A tryptophan, the only one in the target, lies on a strand at the binding site of this DUF503 domain-containing protein from Thermotogales. The site spans strands and a neighbouring helical surface, and the binder is a 93-residue minibinder that meets it with two helices. All structures and binding verdicts here are predictions, with no measured affinities behind them.

Target sequence: MITVFVGVLHIKFRLFGVKSLKDKRSVIKNLISRISKDYNVSIIETDSTNSKNWASIGVAMVGKDRNHIDRIFDKIVDFVEYRMGLSVIDEEREVF

Starting binder: GERERRIALLREDIAREAARIPHILVLLPQYDRDIAETRAEIAEAVRSGASGERLRELRADLEFFEEAKRLVQDRHRRYRERKPRHEAELAAV

Predicted complex (target, then binder):
């Protein structure tokens, strides 16, 4: 019997140096593109506010075990915070 | 065996926490600046008769930055407290 897990990750983060909502959309598109390049996940922007100072993304993936999903999510959070220079404010995850 | 697996997990947790602390310390003065700048923007918006909508946006940003600073401070304190606990657990294994 083979078990498939579904993981969901939500990240809310601070944006720095964004001058317009158009700039915000560019930053988020670039972030999603870079994560999608390295990981087999589905990602959307989940924030609908007009703030230039923060945003959020939702991430989903499937995996054969919970630890693998958690490791991938840890890497995504670290990428957002350390490689993109975005401050992660809040993170929630769930694996089904 | 079981002992080696527990040691490896604890060492991984310690290393992850240690890598995050310098990053968190860089963020705190950035949030202090964000708070100060937003307060200055609110004061200027009041002086210049800005719209109620503009003032509400600025006050929401201030509330967000103040909350963000608290959460980052909480993460910093939590990581600093967990390190000696994990090291004590490792020594006890």
């Amino acid at each position: 019997m083979i078990t498939v897990f579904v993981g969901v990750l939500h990240i809310k983060f601070r944006l720095f140096g964004v001058k317009s909502l158009k700039d915000k959309r560019s930053v988020i598109k670039n972030l999603i593109s870079r994560i999608s390049k390295d990981y087999n996940v589905s990602i959307i922007e989940t924030d609908s506010t007009n703030s230039k100072n923060w945003a959020s993304i939702g991430v989903a993936m499937v995996g054969k075990d919970r630890n693998h999903i958690d490791r991938i999510f840890d890497k995504i959070v670290d990428f957002v915070e350390y490689r993109m220079g975005l401050s992660v404010i809040d993170e929630e995850r769930e694996v089904f | 065996g079981e002992r080696e697996r527990r040691i490896a997990l604890l060492r991984e947790d310690i290393a992850r926490e240690a890598a995050r602390i310098p990053h968190i310390l860089v963020l705190l003065p950035q949030y202090d600046r964000d708070i100060a700048e937003t307060r200055a923007e609110i004061a200027e918006a009041v002086r210049s008769g800005a719209s109620g909508e503009r003032l509400r946006e600025l006050r929401a940003d201030l509330e967000f930055f103040e909350e963000a600073k608290r959460l980052v401070q909480d993460r910093h304190r939590r990581y600093r407290e967990r390190k000696p606990r994990h090291e004590a657990e490792l020594a006890a294994v």

Each variant is built on and compared with the template, the best design up to that point. All mutations are in the binder.

## Variant 1: Y31F+F64Y

Tyr31, in helix 1, packs against the target's Arg14 and Ile89 and hydrogen-bonds to Ser87. Phe64, in helix 2, rests on the target's Lys12, Trp54 and Ile89. Predicted binding holds steady, so the template stays. Phe31 keeps the packing without the hydrogen bond, while Tyr64 touches only Trp54. Retaining both aromatic rings may be enough.

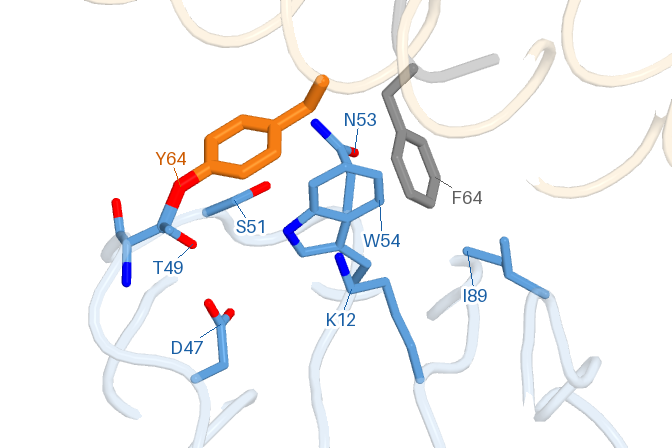
F64Y near the target's Lys12, Trp54 and Ile89, with the old side chain gray, the new one orange and target residues blue. Each close-up shows one of several predicted models, with close polar atoms joined by dashes; the text counts only contacts that most of the models share.

## Variant 2: R75F

Arg75, in helix 2, forms a salt bridge with the target's Glu81 and a hydrogen bond to the Val88 backbone. Applied to the template, R75F is predicted to be binding-neutral and is not kept. Phe75 finds no lasting contact. Binder Arg20 loses its salt bridge to the target's Asp78, but new ones, from binder Arg16 to Asp78 and binder Glu12 to the target's Arg71, may compensate.

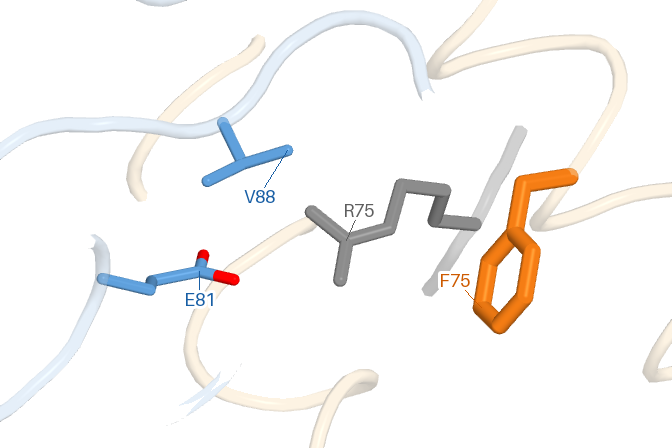
R75F with the target's Glu81 and Val88.

## Variant 3: R75H

Histidine, shorter and mostly uncharged, replaces the arginine that reaches the target's Glu81 and Val88. The computed binding call is no change, and the template stands. His75 holds neither partner, suggesting that these links are dispensable in this template.

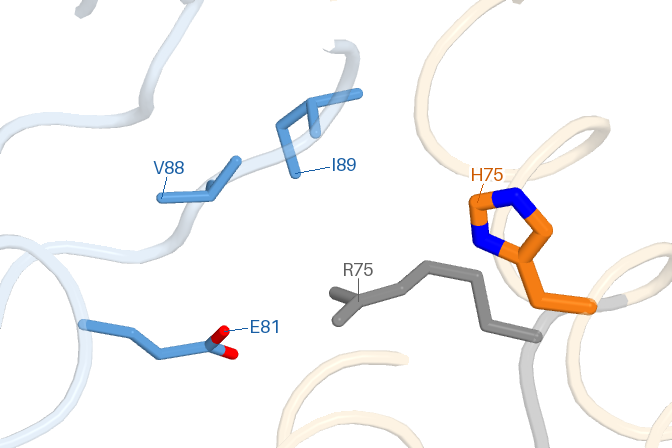
R75H with the target's Glu81, Val88 and Ile89.

## Variant 4: H23Y+R75N

His23, in helix 1, lies against the target's helical Glu81 and Tyr82, and Arg75 links to Glu81 and Val88. For H23Y+R75N, the modelled verdict is neutral, and neither mutation is kept. Tyr23 packs only on Glu81, and Asn75 has no stable partner. A new hydrogen bond from binder Arg20 to the target's Tyr82 may offset the losses.

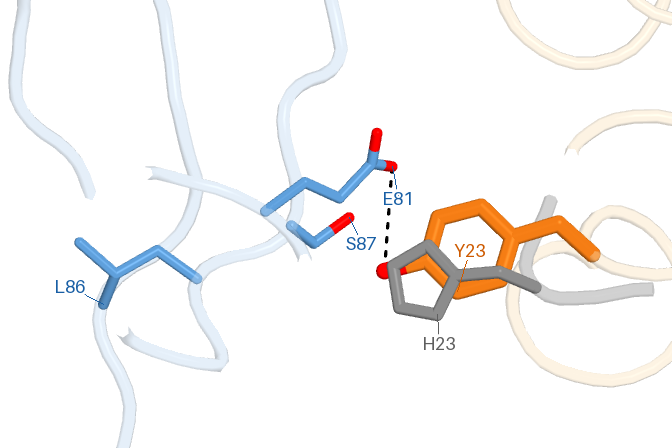
H23Y near the target's Glu81, Leu86 and Ser87, with the old binder overlaid on the new pose.

## Variant 5: F65Y+L71I

In helix 2, Phe65 packs against the target's Arg14 and Asn53, while Leu71 grazes Ile89. The variant's predicted grip loosens, and it is dropped. No reliable pose emerges. The added hydroxyl may fit poorly, or the β-branched isoleucine may strain the helix, but their effects cannot be separated.

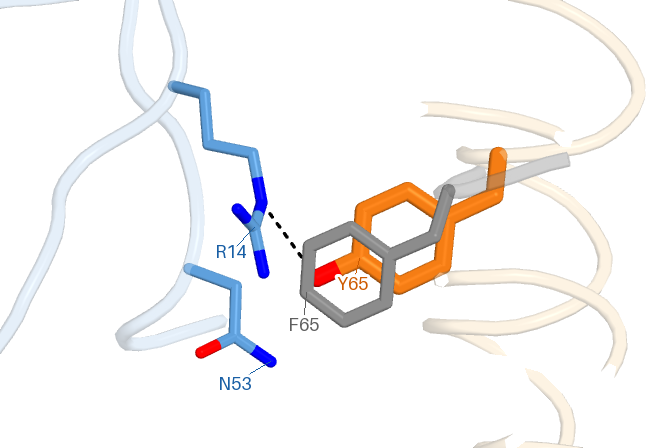
F65Y with the target's Arg14 and Asn53.

## Variant 6: A68M

Ala68, in helix 2, sits against Ile89 on a target strand. Predicted binding worsens with A68M, so alanine stays. The complex cannot be modelled with confidence. Methionine probably needs more room than this close approach allows.

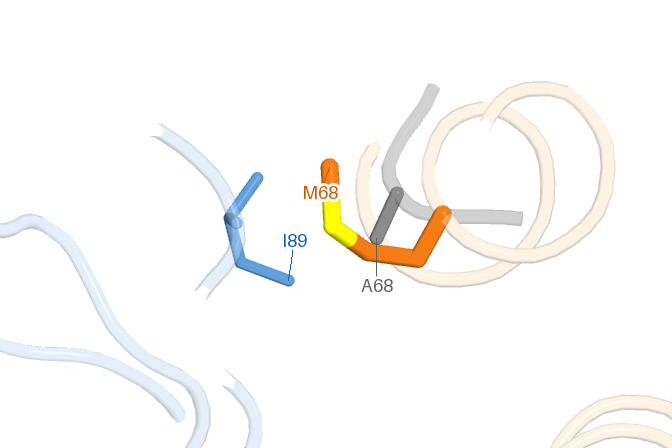
A68M beside the target's Ile89, with the variant overlaid on the earlier pose.

## Variant 7: H23F+R75E

This pair removes the histidine lying on the target's Glu81 and Tyr82 and reverses the charge that pairs with Glu81. It is predicted to be binding-neutral, leaving the template unchanged. Phe23 packs on Tyr82, while Glu75 makes no steady contact. Position 23 seems to accept different rings, and the acid at 75 may be tolerated because it stays clear of the target.

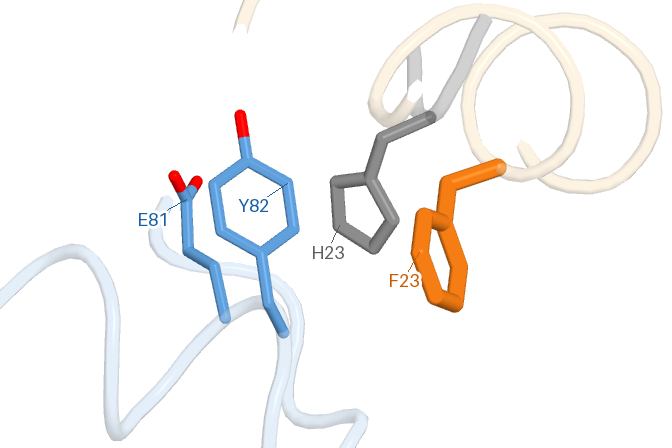
H23F with the target's Glu81 and Tyr82.

## Variant 8: D34H+V72R

Asp34, in helix 1, forms a salt bridge with the target's Arg14, while Val72, in helix 2, has no steady contact in this template. The predicted binding call is a loss, and the pair is discarded. The binder's placement becomes uncertain. Losing the acid opposite Arg14 could explain this, as could a long, charged side chain at 72.

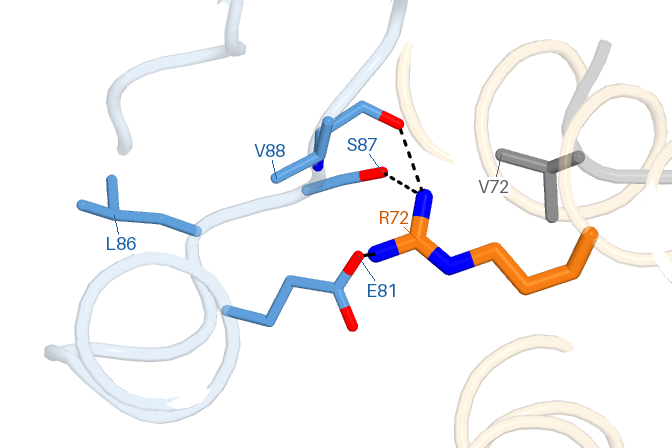
V72R near the target's Glu81, Ser87 and Val88.

## Variant 9: D61L+L71H

Asp61, in helix 2, hydrogen-bonds to the target's Ser51 and Asn53, and Leu71 lightly brushes Ile89. The computed verdict on D61L+L71H is unfavorable, so the template stays. No convincing pose is found. Leucine cannot replace the aspartate's hydrogen bonds, but Leu71 is also lost, as in variant 5, so either mutation could be responsible.

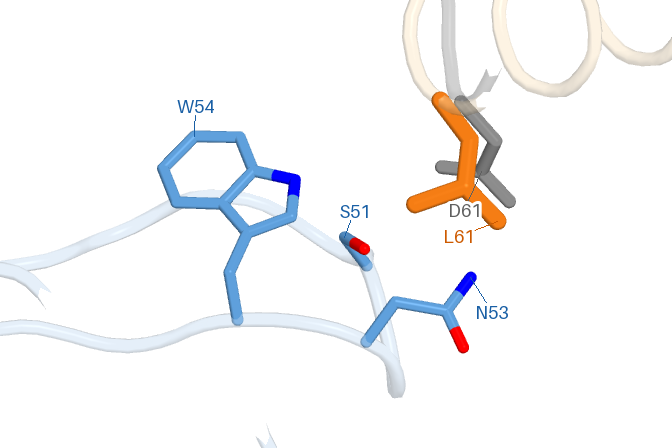
D61L near the target's Ser51, Asn53 and Trp54, with the variant overlaid on the earlier pose.

## Variant 10: A68L

Leucine replaces the alanine whose methyl group meets the target's Ile89. The modelled grip loosens, and the mutation is set aside. As with methionine, the binder has no dependable placement. Both side chains are hydrophobic, so size is the likely problem.

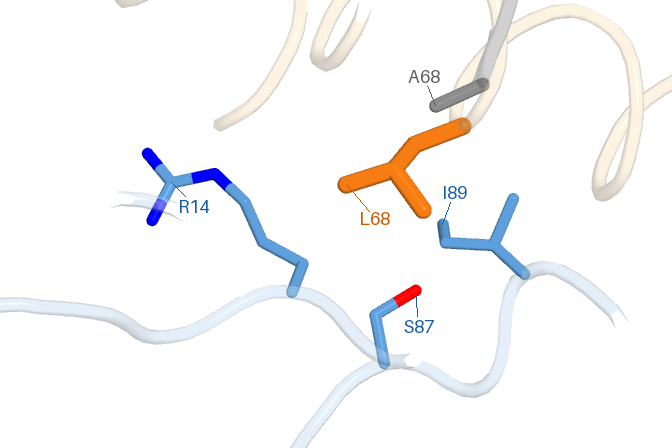
A68L near the target's Arg14, Ser87 and Ile89, with the variant overlaid on the earlier pose.

## Variant 11: P29G

Pro29, in helix 1, makes no lasting contact with the target. Predicted binding improves, and P29G enters the template. Gly29 makes no contact either, but binder Arg20 gains packing, a salt bridge and a backbone hydrogen bond with the target's Asp74. Binder Leu27, Tyr31 and Asp61 lose contacts with the target's Ser87, Ile89 and Ser51, respectively. Removing the rigid proline may let the helix settle differently.

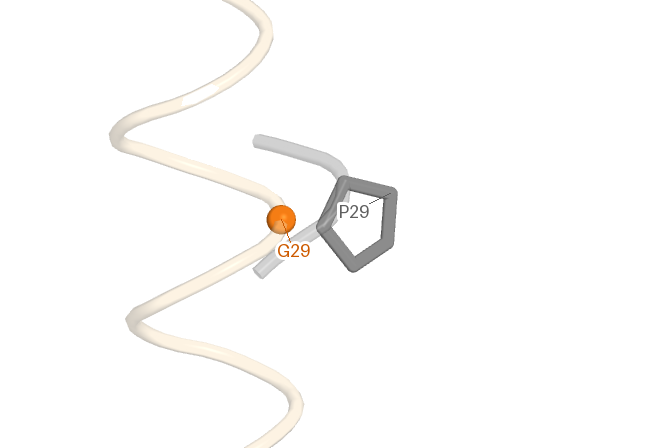
P29G, with the old binder overlaid on the new pose and no target residue close enough to draw.

## Variant 12: L9F

Leu9, early in helix 1, packs against the target's helical Arg71. Applied to the new template, L9F is predicted to disfavor binding strongly and is rejected. No trustworthy complex results. A rigid, larger ring may not fit where leucine lies along the arginine.

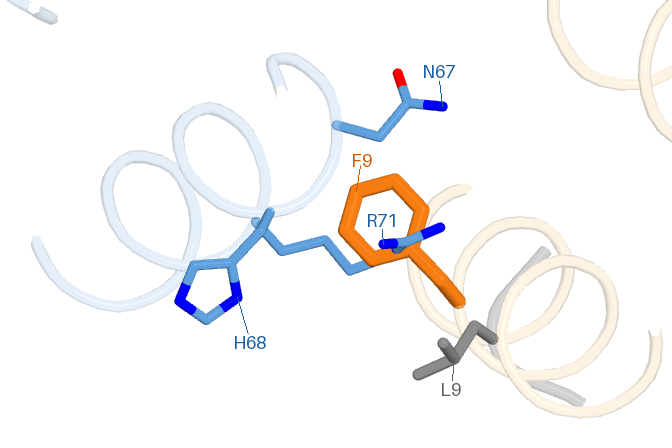
L9F near the target's Asn67, His68 and Arg71, with the variant overlaid on the earlier pose.

## Variant 13: V72E

In the current template, Val72 packs against the target's Ile89. The computed binding call for V72E is a large loss, so valine stays. The pose is left unresolved. Burying a charge against isoleucine is probably costly, which would also fit the arginine in variant 8.

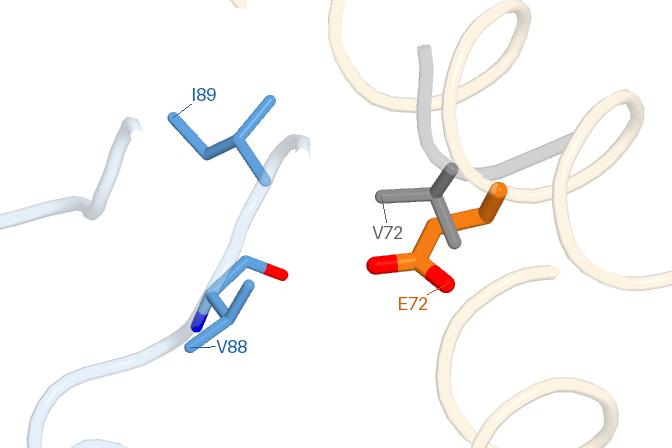
V72E beside the target's Val88 and Ile89, with the variant overlaid on the earlier pose.

## Variant 14: D34R+R75T

Asp34 pairs with the target's Arg14. Arg75 retains its links to the target's Glu81 and Val88 and now also packs on Val88 and Asp90. The predicted verdict is strongly unfavorable, and neither mutation is kept. The model yields no credible pose. Arg34 would face a like charge, making it a plausible culprit given the earlier tolerance at 75. However, Arg75 may matter more in this template.

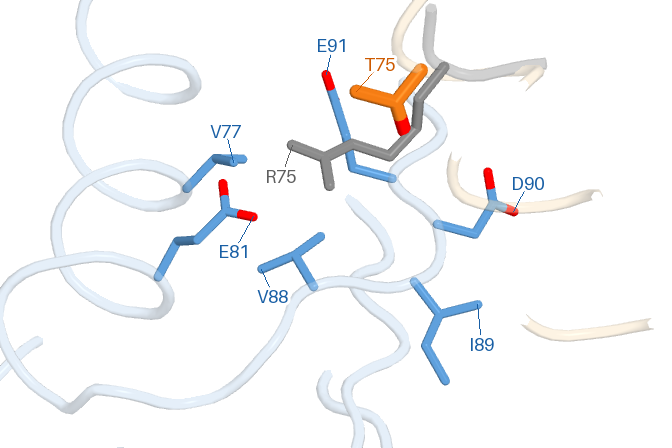
R75T near the target's Glu81, Val88 and Asp90, with the variant overlaid on the earlier pose.

## Variant 15: R16H

Arg16, in helix 1, packs against the target's helical Asp74 and Asp78. The predicted grip of the R16H variant tightens greatly, and it becomes the template. His16 still packs on Asp74 and adds a hydrogen bond to Asp78. Binder Arg20 leaves Asp74 and forms a salt bridge with the target's Glu81, while binder Arg75 gains one with the target's Glu91. The compact ring probably fits this acidic patch better and may free Arg20 to shift.

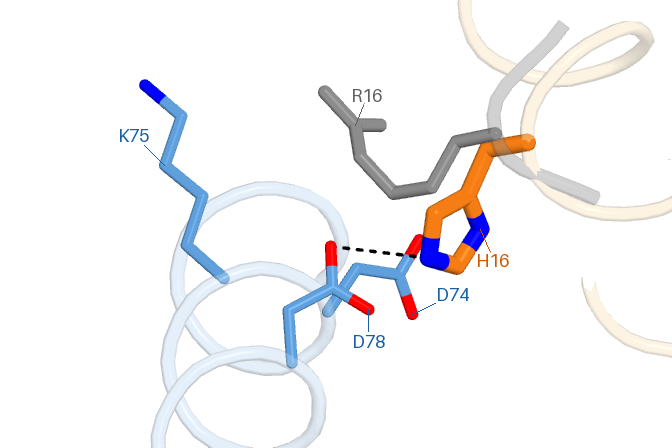
R16H with the target's Asp74, Lys75 and Asp78.

## Variant 16: E17D+R78Y

Glu17, in helix 1, has no stable target contact. Arg78, in helix 2, forms a salt bridge with the target's Asp90 and a hydrogen bond to the Glu91 backbone. Predicted binding improves, and both mutations are carried forward. Asp17 sits near the like-charged target Asp74, and Tyr78 only skims the target's Arg93, so their own contacts do not explain the gain. It may come from elsewhere: binder Tyr31 regains the target's Ile89, binder Arg75 packs on Asp90, and binder Tyr79 hydrogen-bonds to Arg93. Neither mutation is tested alone.

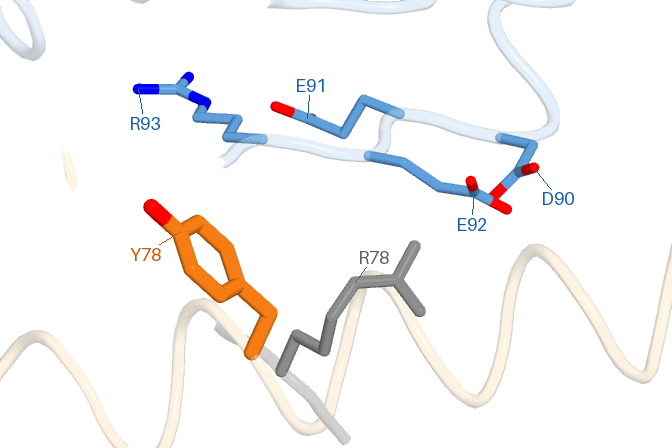
R78Y with the target's Asp90, Glu91 and Arg93.

## What the target wants

The best design carries R16H+E17D+P29G+R78Y. It has a confidently modelled interface and is predicted to bind far better than the start.

Final binder: GERERRIALLREDIAHDAARIPHILVLLGQYDRDIAETRAEIAEAVRSGASGERLRELRADLEFFEEAKRLVQDRHRYYRERKPRHEAELAAV

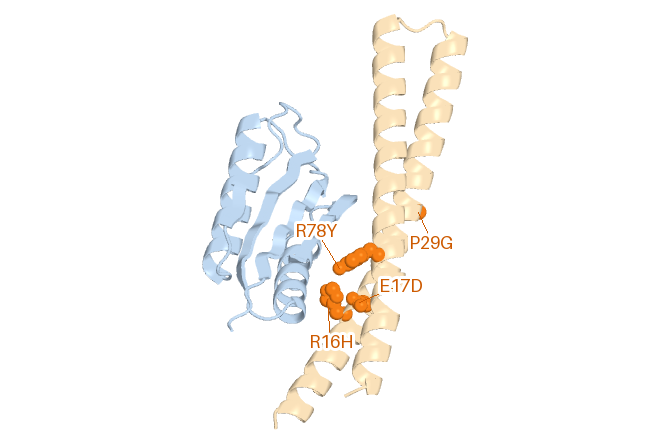
The final complex, with the target pale blue, the binder pale orange and side chains that differ from the start as orange spheres.

On the target's strands, the predictions favor close nonpolar packing around Ile89, supplied by binder Tyr31, Ala68, Leu71 and Val72. Position 68 should stay small, and 72 compact and uncharged. An aromatic ring at binder position 64 covers the target's Trp54. Asp34 complements the target's Arg14 and looks worth keeping, as do binder Asp61, Phe65 and Leu71, although these are only mutated in pairs.

Along the target's helical surface, the predictions favor binder Leu9 against Arg71, His16 against Asp74 and Asp78, and Arg20 bridging Asp78 and Glu81. A ring at position 23 lies against the target's Glu81 and Tyr82. Away from the contacts, glycine is preferred to proline at 29. Binder Arg75 reaches the target's Glu81 and Glu91 in the final model, but is replaceable in the starting design, so a salt bridge alone does not establish importance.

The clearest things to avoid, by these predictions, are bulk at 68, an acid at 72 and phenylalanine at 9. A positive charge facing the target's Arg14 is also suspect.